The target is phosphoinositide-3-kinase regulatory subunit 4 from Fluviicola, possibly a single domain of it.

Target sequence: MTTHIQTIYTEDKTPFADTVNSWLEGLGFHVLPFQENDELTEKIDAVVIFHDNHNFDKRTAELRDLFEIHQAPIHKIDLSGTMNVALSHLSLFFDRTKCKDVLFIGSEGIKDHPKMDFFKEKWNL

Starting nanobody, numbered sequentially: QVQLQESGGGLVQAGGSLRLSCAASGTISGIRYTGWYRQAPGKEREFVAAIRSGGKTYYADSVKGRFTISRDNAKNTVYLQMNSLKPEDTAVYYCAVLRLDSETNRLDRYWGQGTQVTVSS

Predicted structure:
């Protein structure tokens, strides 16, 4: 189990957040809304991005670019890929980075992606 | 919307210097980051340098110590001073901004058309 994470942020008022907030809270994480401001942007020390085959919508790409500028570690979960690998790689990412304040984002359509439910059901710290 | 006009590209010998300029016009209130990206043939576009509205600067590891980004607020222009140029710096350089849209409270990205930098050995 990863014990370093203090807060998971999801982008306020998005369909992706609606899909993952209760899942993450059910796993025991403290979940807060992310709204862009300098203080929160500086606080985020890792980013997790759910996507399908590198199809990033405009908003997800803009956030990736923002955190790339800040040189935060970014982990991308490709739902078109092998799910057992995706599950283990996320846990490894948290263990390696020892991140405390993590932003979760997802491209448009991820909320309805058939493998998103599989990921949510199977991923366990 | 934001319009970006790049200039200053060209051909230079290895070890030489160039200065790129990016002039912003249009709806420039709310620009939070202005930066440079580059794309070499057959490669993905990569981050080079950025300056935040408060003046903080960010650099890719490959250019630290050689490139300097700066801003002239009166002219709404950002500069990239490129020193000690290497053949691997050859690329089309794109200016980009991230602008805060006050209606959505989100950053929107705008691109320039690019300027060619060619470094000969």
């Amino acid at each position: 189990m990863t014990t370093h994470i203090q807060t998971i942020y999801t982008e306020d008022k998005t369909p992706f957040a609606d899909t993952v907030n209760s899942w993450l809270e059910g796993l025991g994480f403290h979940v807060l809304p992310f709204q862009e401001n300098d203080e929160l942007t500086e606080k985020i020390d890792a980013v997790v991005i759910f996507h399908d085959n590198h199809n990033f919508d405009k908003r997800t790409a803009e956030l990736r670019d923002l955190f790339e500028i800040h040189q935060a570690p970014i982990h991308k979960i490709d739902l078109s890929g092998t799910m057992n690998v995706a599950l283990s790689h996320l846990s490894l990412f948290f263990d390696r980075t020892k991140c405390k304040d993590v932003l979760f984002i997802g491209s448009e359509g991820i909320k309805d992606h058939p493998k998103m439910d599989f990921f949510k059901e199977k991923w366990n710290l | 919307q934001v319009q970006l006009q790049e200039s200053g590209g060209g051909l230079v010998q290895a070890g030489g210097s160039l200065r790129l300029s990016c002039a912003a016009s249009g709806t420039i209130s709310g620009i939070r980051y202005t930066g440079w990206y580059r794309q070499a043939p057959g490669k993905e576009r990569e981050f080079v340098a950025a300056i935040r509205s408060g003046g903080k600067t960010y650099y890719a590891d490959s250019v630290k110590g050689r490139f300097t980004i700066s801003r002239d607020n009166a002219k709404n222009t950002v500069y990239l001073q490129m020193n000690s140029l290497k053949p691997e710096d050859t690329a089309v350089y794109y200016c980009a901004v991230l602008r805060l849209d006050s209606e959505t409270n989100r950053l929107d990205r705008y691109w320039g058309q690019g300027t060619q930098v060619t470094v000969s050995s």

Every structure and every effect on binding described here is predicted by computation rather than measured.

The first step is K56→Y in the nanobody's CDR2, where the lysine forms a salt bridge with the target's E42. The mutation is predicted to be strongly deleterious, so the starting design remains the reference. The variant has no reliable binding pose, probably because a neutral ring cannot replace the charge pairing.

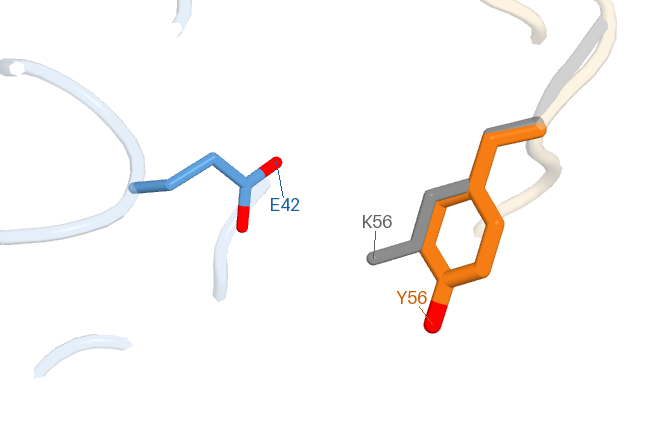
K56→Y overlaid on the earlier pose near E42, with the old side chain gray, the new one orange and target residues blue. Each close-up shows one of several predicted models, with close polar atoms joined by dashes; a bond that most other predictions lack is treated as absent in the text.

Next comes L107→M in CDR3. The leucine lies against target residues E36 and L66, and its backbone hydrogen-bonds to E36. Predicted affinity decreases sharply, and the calculation cannot place the nanobody with confidence. Methionine is also hydrophobic, so the site may depend on leucine's branched shape.

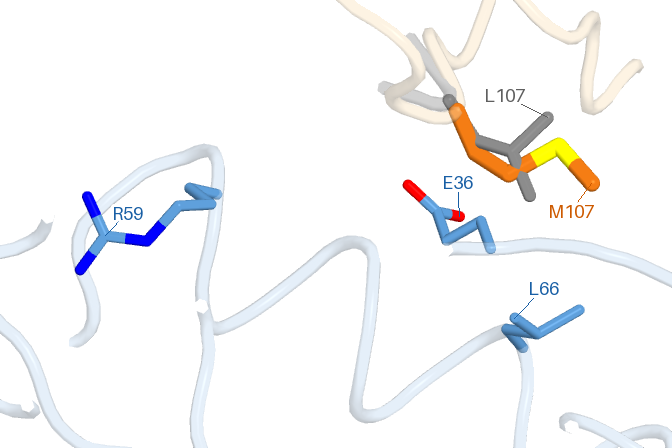
L107→M beside target residues E36, R59 and L66.

R109→T changes a CDR3 arginine that rests on the target's D65, forms a salt bridge with it and makes a backbone hydrogen bond to E62, while sitting near the positive R64. The calculation favors this mutation, and it becomes the reference. Threonine keeps only the backbone bond, but elsewhere the nanobody's Y37 gains a hydrogen bond to the D65 backbone, F47 meets E68 and L98 reaches I69. A shorter, neutral side chain may relieve repulsion from R64 and let the surfaces settle closer.

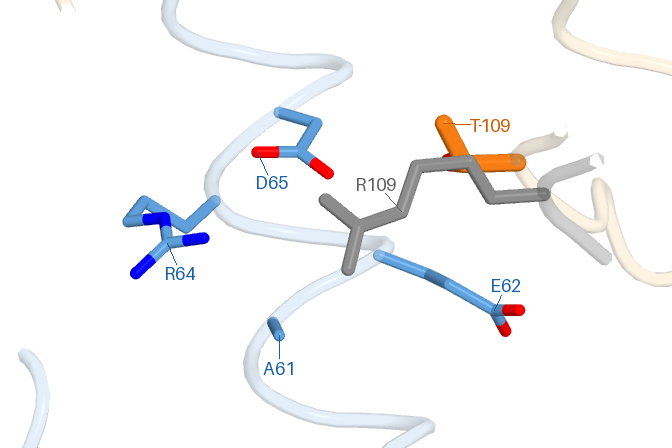
R109→T with target residues E62, R64 and D65.

With T109 in place, R106→E reverses a charge in CDR3. The arginine pairs with the target's E11 and leans on R59, despite their like charges. The change is predicted to be highly deleterious, and no dependable pose emerges. Glutamate might have complemented R59, but repulsion from E11 and the lost salt bridge probably matter more.

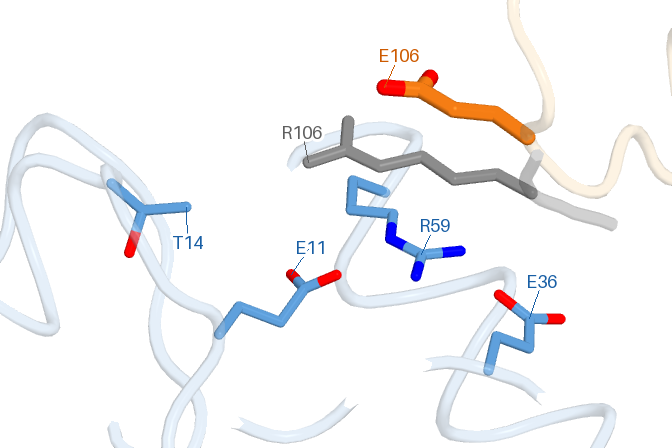
R106→E overlaid on the earlier pose, near target residues E11, E36 and R59.

R106→D puts a shorter acid in place of the same arginine between E11 and R59. Predicted affinity falls steeply, again leaving the binding mode uncertain. That both acids fare alike suggests negative charge is unwelcome here at either length.

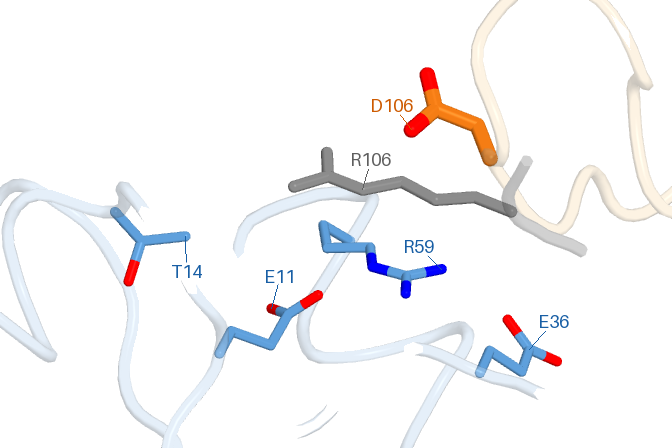
R106→D with target residues E11, E36 and R59.

In CDR2, Y58→T replaces a tyrosine that covers the target's I69 and H70 and, in the current reference, hydrogen-bonds to E42. The calculation strongly disfavors it and finds no trustworthy pose. Threonine keeps a hydroxyl but is probably too small to span the surface the ring covers.

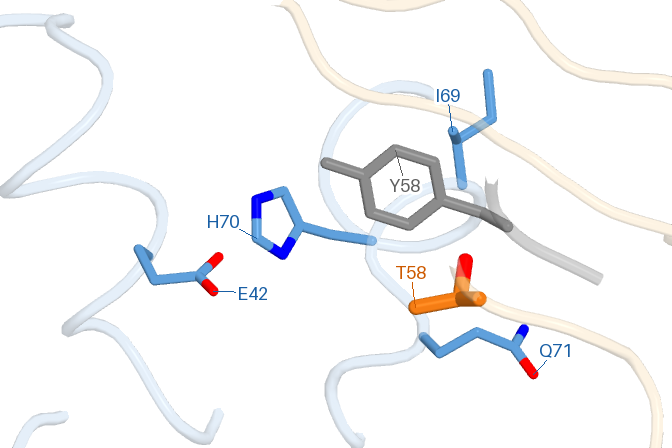
Y58→T near target residues E42, I69 and H70.

L98→F enlarges a CDR3 residue that touches L66 and I69 on a target helix. This step is predicted to be beneficial, and F98 joins T109 in the reference. The phenylalanine keeps both contacts and extends to D65, while the nanobody's T109 now nestles against E62. The broader nonpolar face seems to fill the space along the helix more completely.

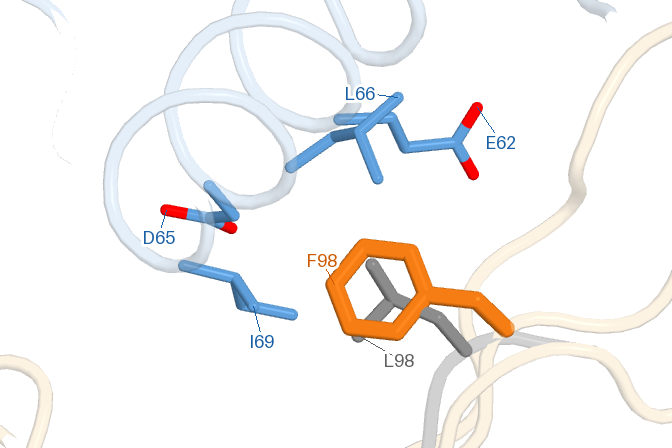
L98→F against target residues D65, L66 and I69.

T109→Y then swaps out the threonine, which touches the target's E62 and bonds to it through the backbone. Predicted affinity decreases greatly. The tyrosine only grazes E62 and D65, and the backbone bond is gone. Since threonine also outperforms arginine, a compact side chain probably lets this stretch of the nanobody approach the helix best.

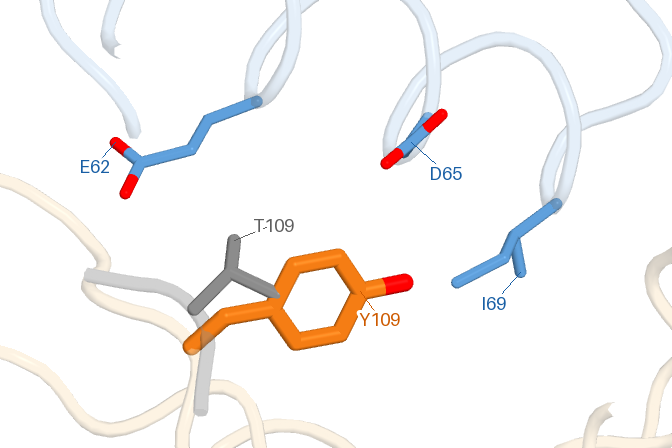
T109→Y with target residues E62, D65 and I69.

R106→I offers a branched hydrophobic residue in place of the arginine that pairs with the target's E11 and lies along R59. The mutation is heavily disfavored by the calculation, which settles on no convincing pose. Isoleucine brings no negative charge, so losing the arginine's reach and salt bridge may be damaging in itself.

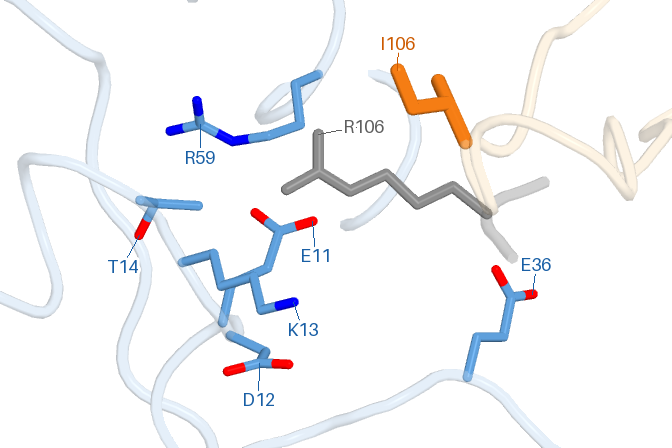
R106→I near target residues E11, E36 and R59.

Y58→W exchanges the tyrosine that covers the target's I69 and H70, and bonds to E42, for a larger ring. Predicted affinity increases, and W58 is carried forward with F98 and T109. Tryptophan retains the packing but gives up the hydrogen bond. The nanobody's R52 also gains a salt bridge and close contact with D38, and the L107 backbone bonds to R59. Together with the threonine result, this suggests that aromatic surface matters more here than a hydroxyl.

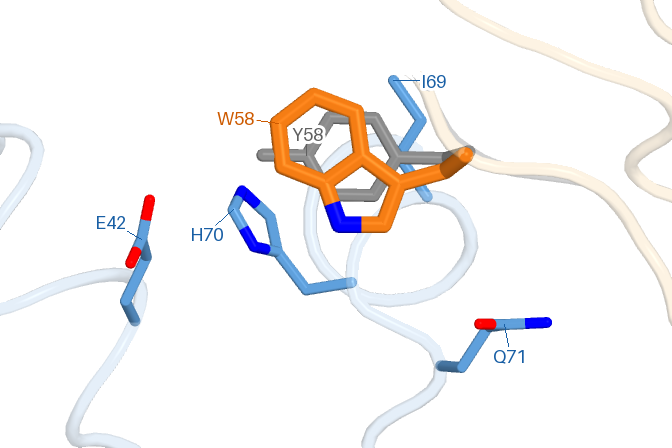
Y58→W with target residues E42, I69 and H70.

R106→L tries another hydrophobic residue at the arginine that contacts the target's E11 and R59. It is predicted to be deleterious, though less severely than the earlier substitutions here. Leucine still lies against R59 but cannot pair with E11, which probably accounts for the decline. The contacts do not explain why it is tolerated better than isoleucine, and the two are tested on different references.

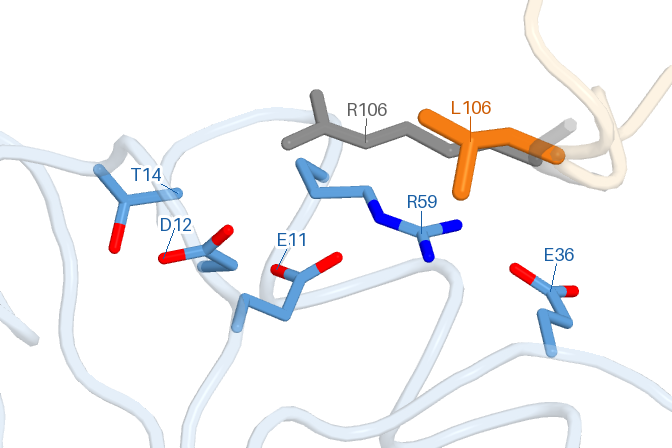
R106→L beside target residues E11 and R59.

F98→Y adds a hydroxyl to the ring that sits on the target's D65, L66 and I69. Predicted affinity drops a long way. Tyrosine keeps L66 and I69 but loses D65, and the nanobody also loses the contacts from Y37 to D65, F47 to E68 and L107 to R59. The hydroxyl may be hard to accommodate in a snug site, shifting the surrounding interface.

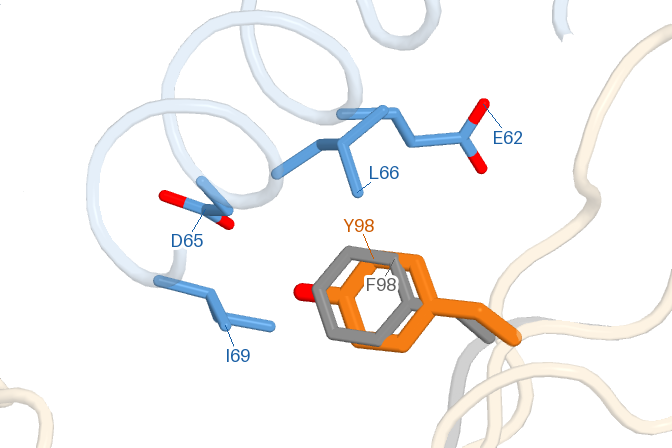
F98→Y with target residues D65, L66 and I69.

In CDR1, Y33→R replaces a tyrosine that contacts the target's L66, I69 and H70 and hydrogen-bonds to the histidine. The calculation disfavors this by a wide margin, and the pose becomes unreliable. Although the target site is acidic overall, this patch is largely nonpolar and probably suits a flat ring better than a flexible, charged chain.

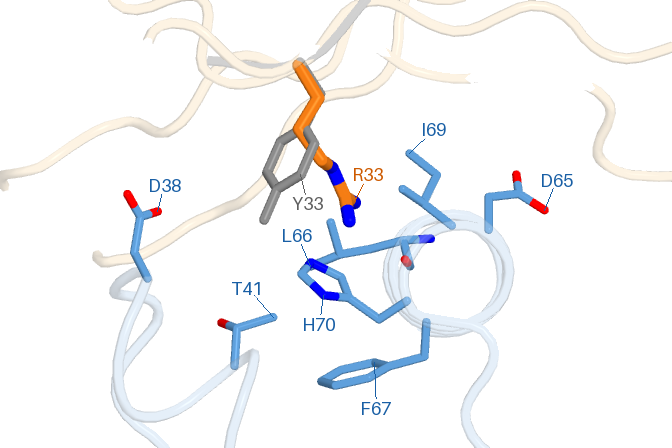
Y33→R overlaid on the earlier pose, near target residues L66, I69 and H70.

R52→G removes a CDR2 side chain that lies against the target's D38 and forms salt bridges with D38 and E42. The step is predicted to be deleterious. Glycine makes no lasting contact, and although the nanobody's Y37 now touches D65, K56 loses its salt bridge with E42 and L107 its bond to R59. The arginine likely both supplies charge and steadies its neighbors.

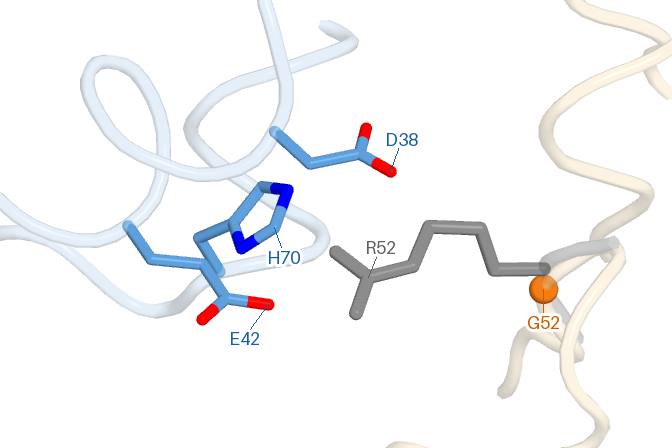
R52→G near target residues D38, E42 and H70.

I28→T alters a CDR1 residue that has no consistent contact with the target. The mutation is predicted to be neutral and is not kept. Threonine likewise stays clear of the target, which probably explains the indifference. The nanobody's L107 loses its backbone bond to R59, with little apparent cost.

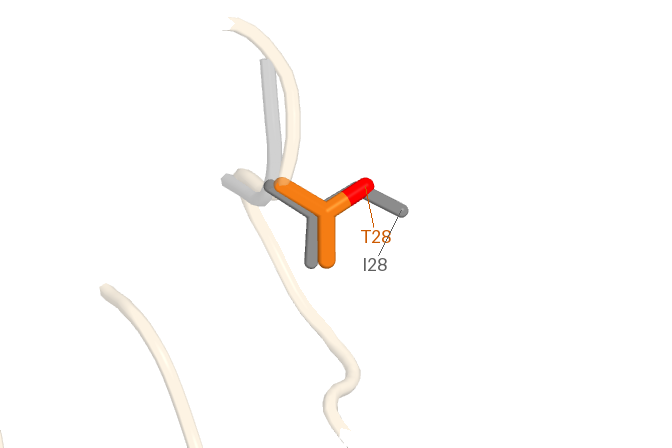
I28→T, with no target residue close enough to be drawn.

F98→Q puts a polar amide in place of the ring on the target's D65, L66 and I69. Predicted affinity decreases dramatically. Glutamine merely brushes these residues and E62. The nanobody's R45 gains a salt bridge with E68, but the same Y37, F47 and L107 contacts vanish as with tyrosine. Both results suggest that this position needs a fully nonpolar side chain.

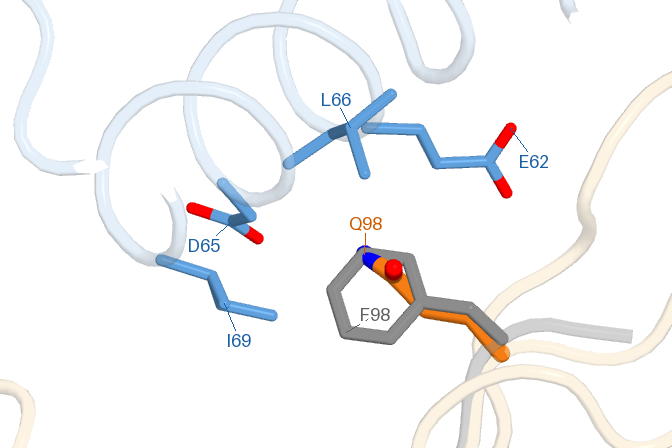
F98→Q with target residues E62, D65, L66 and I69.

The best design overall carries Y58→W/L98→F/R109→T. It has a confidently modelled interface and is predicted to bind far better than the starting nanobody.

Final sequence: QVQLQESGGGLVQAGGSLRLSCAASGTISGIRYTGWYRQAPGKEREFVAAIRSGGKTWYADSVKGRFTISRDNAKNTVYLQMNSLKPEDTAVYYCAVFRLDSETNRLDTYWGQGTQVTVSS

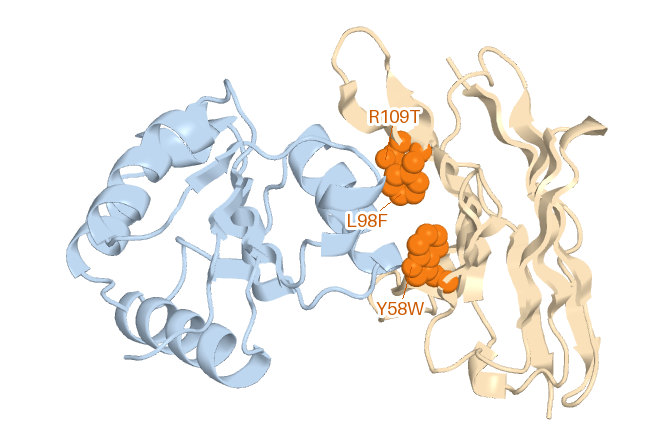
The final complex, with the target pale blue, the nanobody pale orange and the changed side chains as orange spheres.

For this target, the predictions favor aromatic cover over the helical patch formed by L66, I69 and H70. On the nanobody, that means tyrosine at 33, a large ring such as tryptophan at 58 and phenylalanine at 98, with the framework residues F47 and A50 also touching I69. Around the patch, they favor positive charges that reach particular target acids: R52 for D38 and E42, K56 for E42, and R106 for E11. The nanobody's R32 also pairs with D38, though it is untested.

In CDR3, the calculation prefers leucine at 107 and a compact threonine at 109, both of which hydrogen-bond to the target through their backbones. It disfavors polar groups at 98, a small residue at 58, long or bulky side chains at 109, and removing the positive charge at 52, 56 or 106. Positive charge is not favored everywhere, however: arginine fares worse than tyrosine at 33, and worse than threonine at 109 even though it forms a salt bridge there.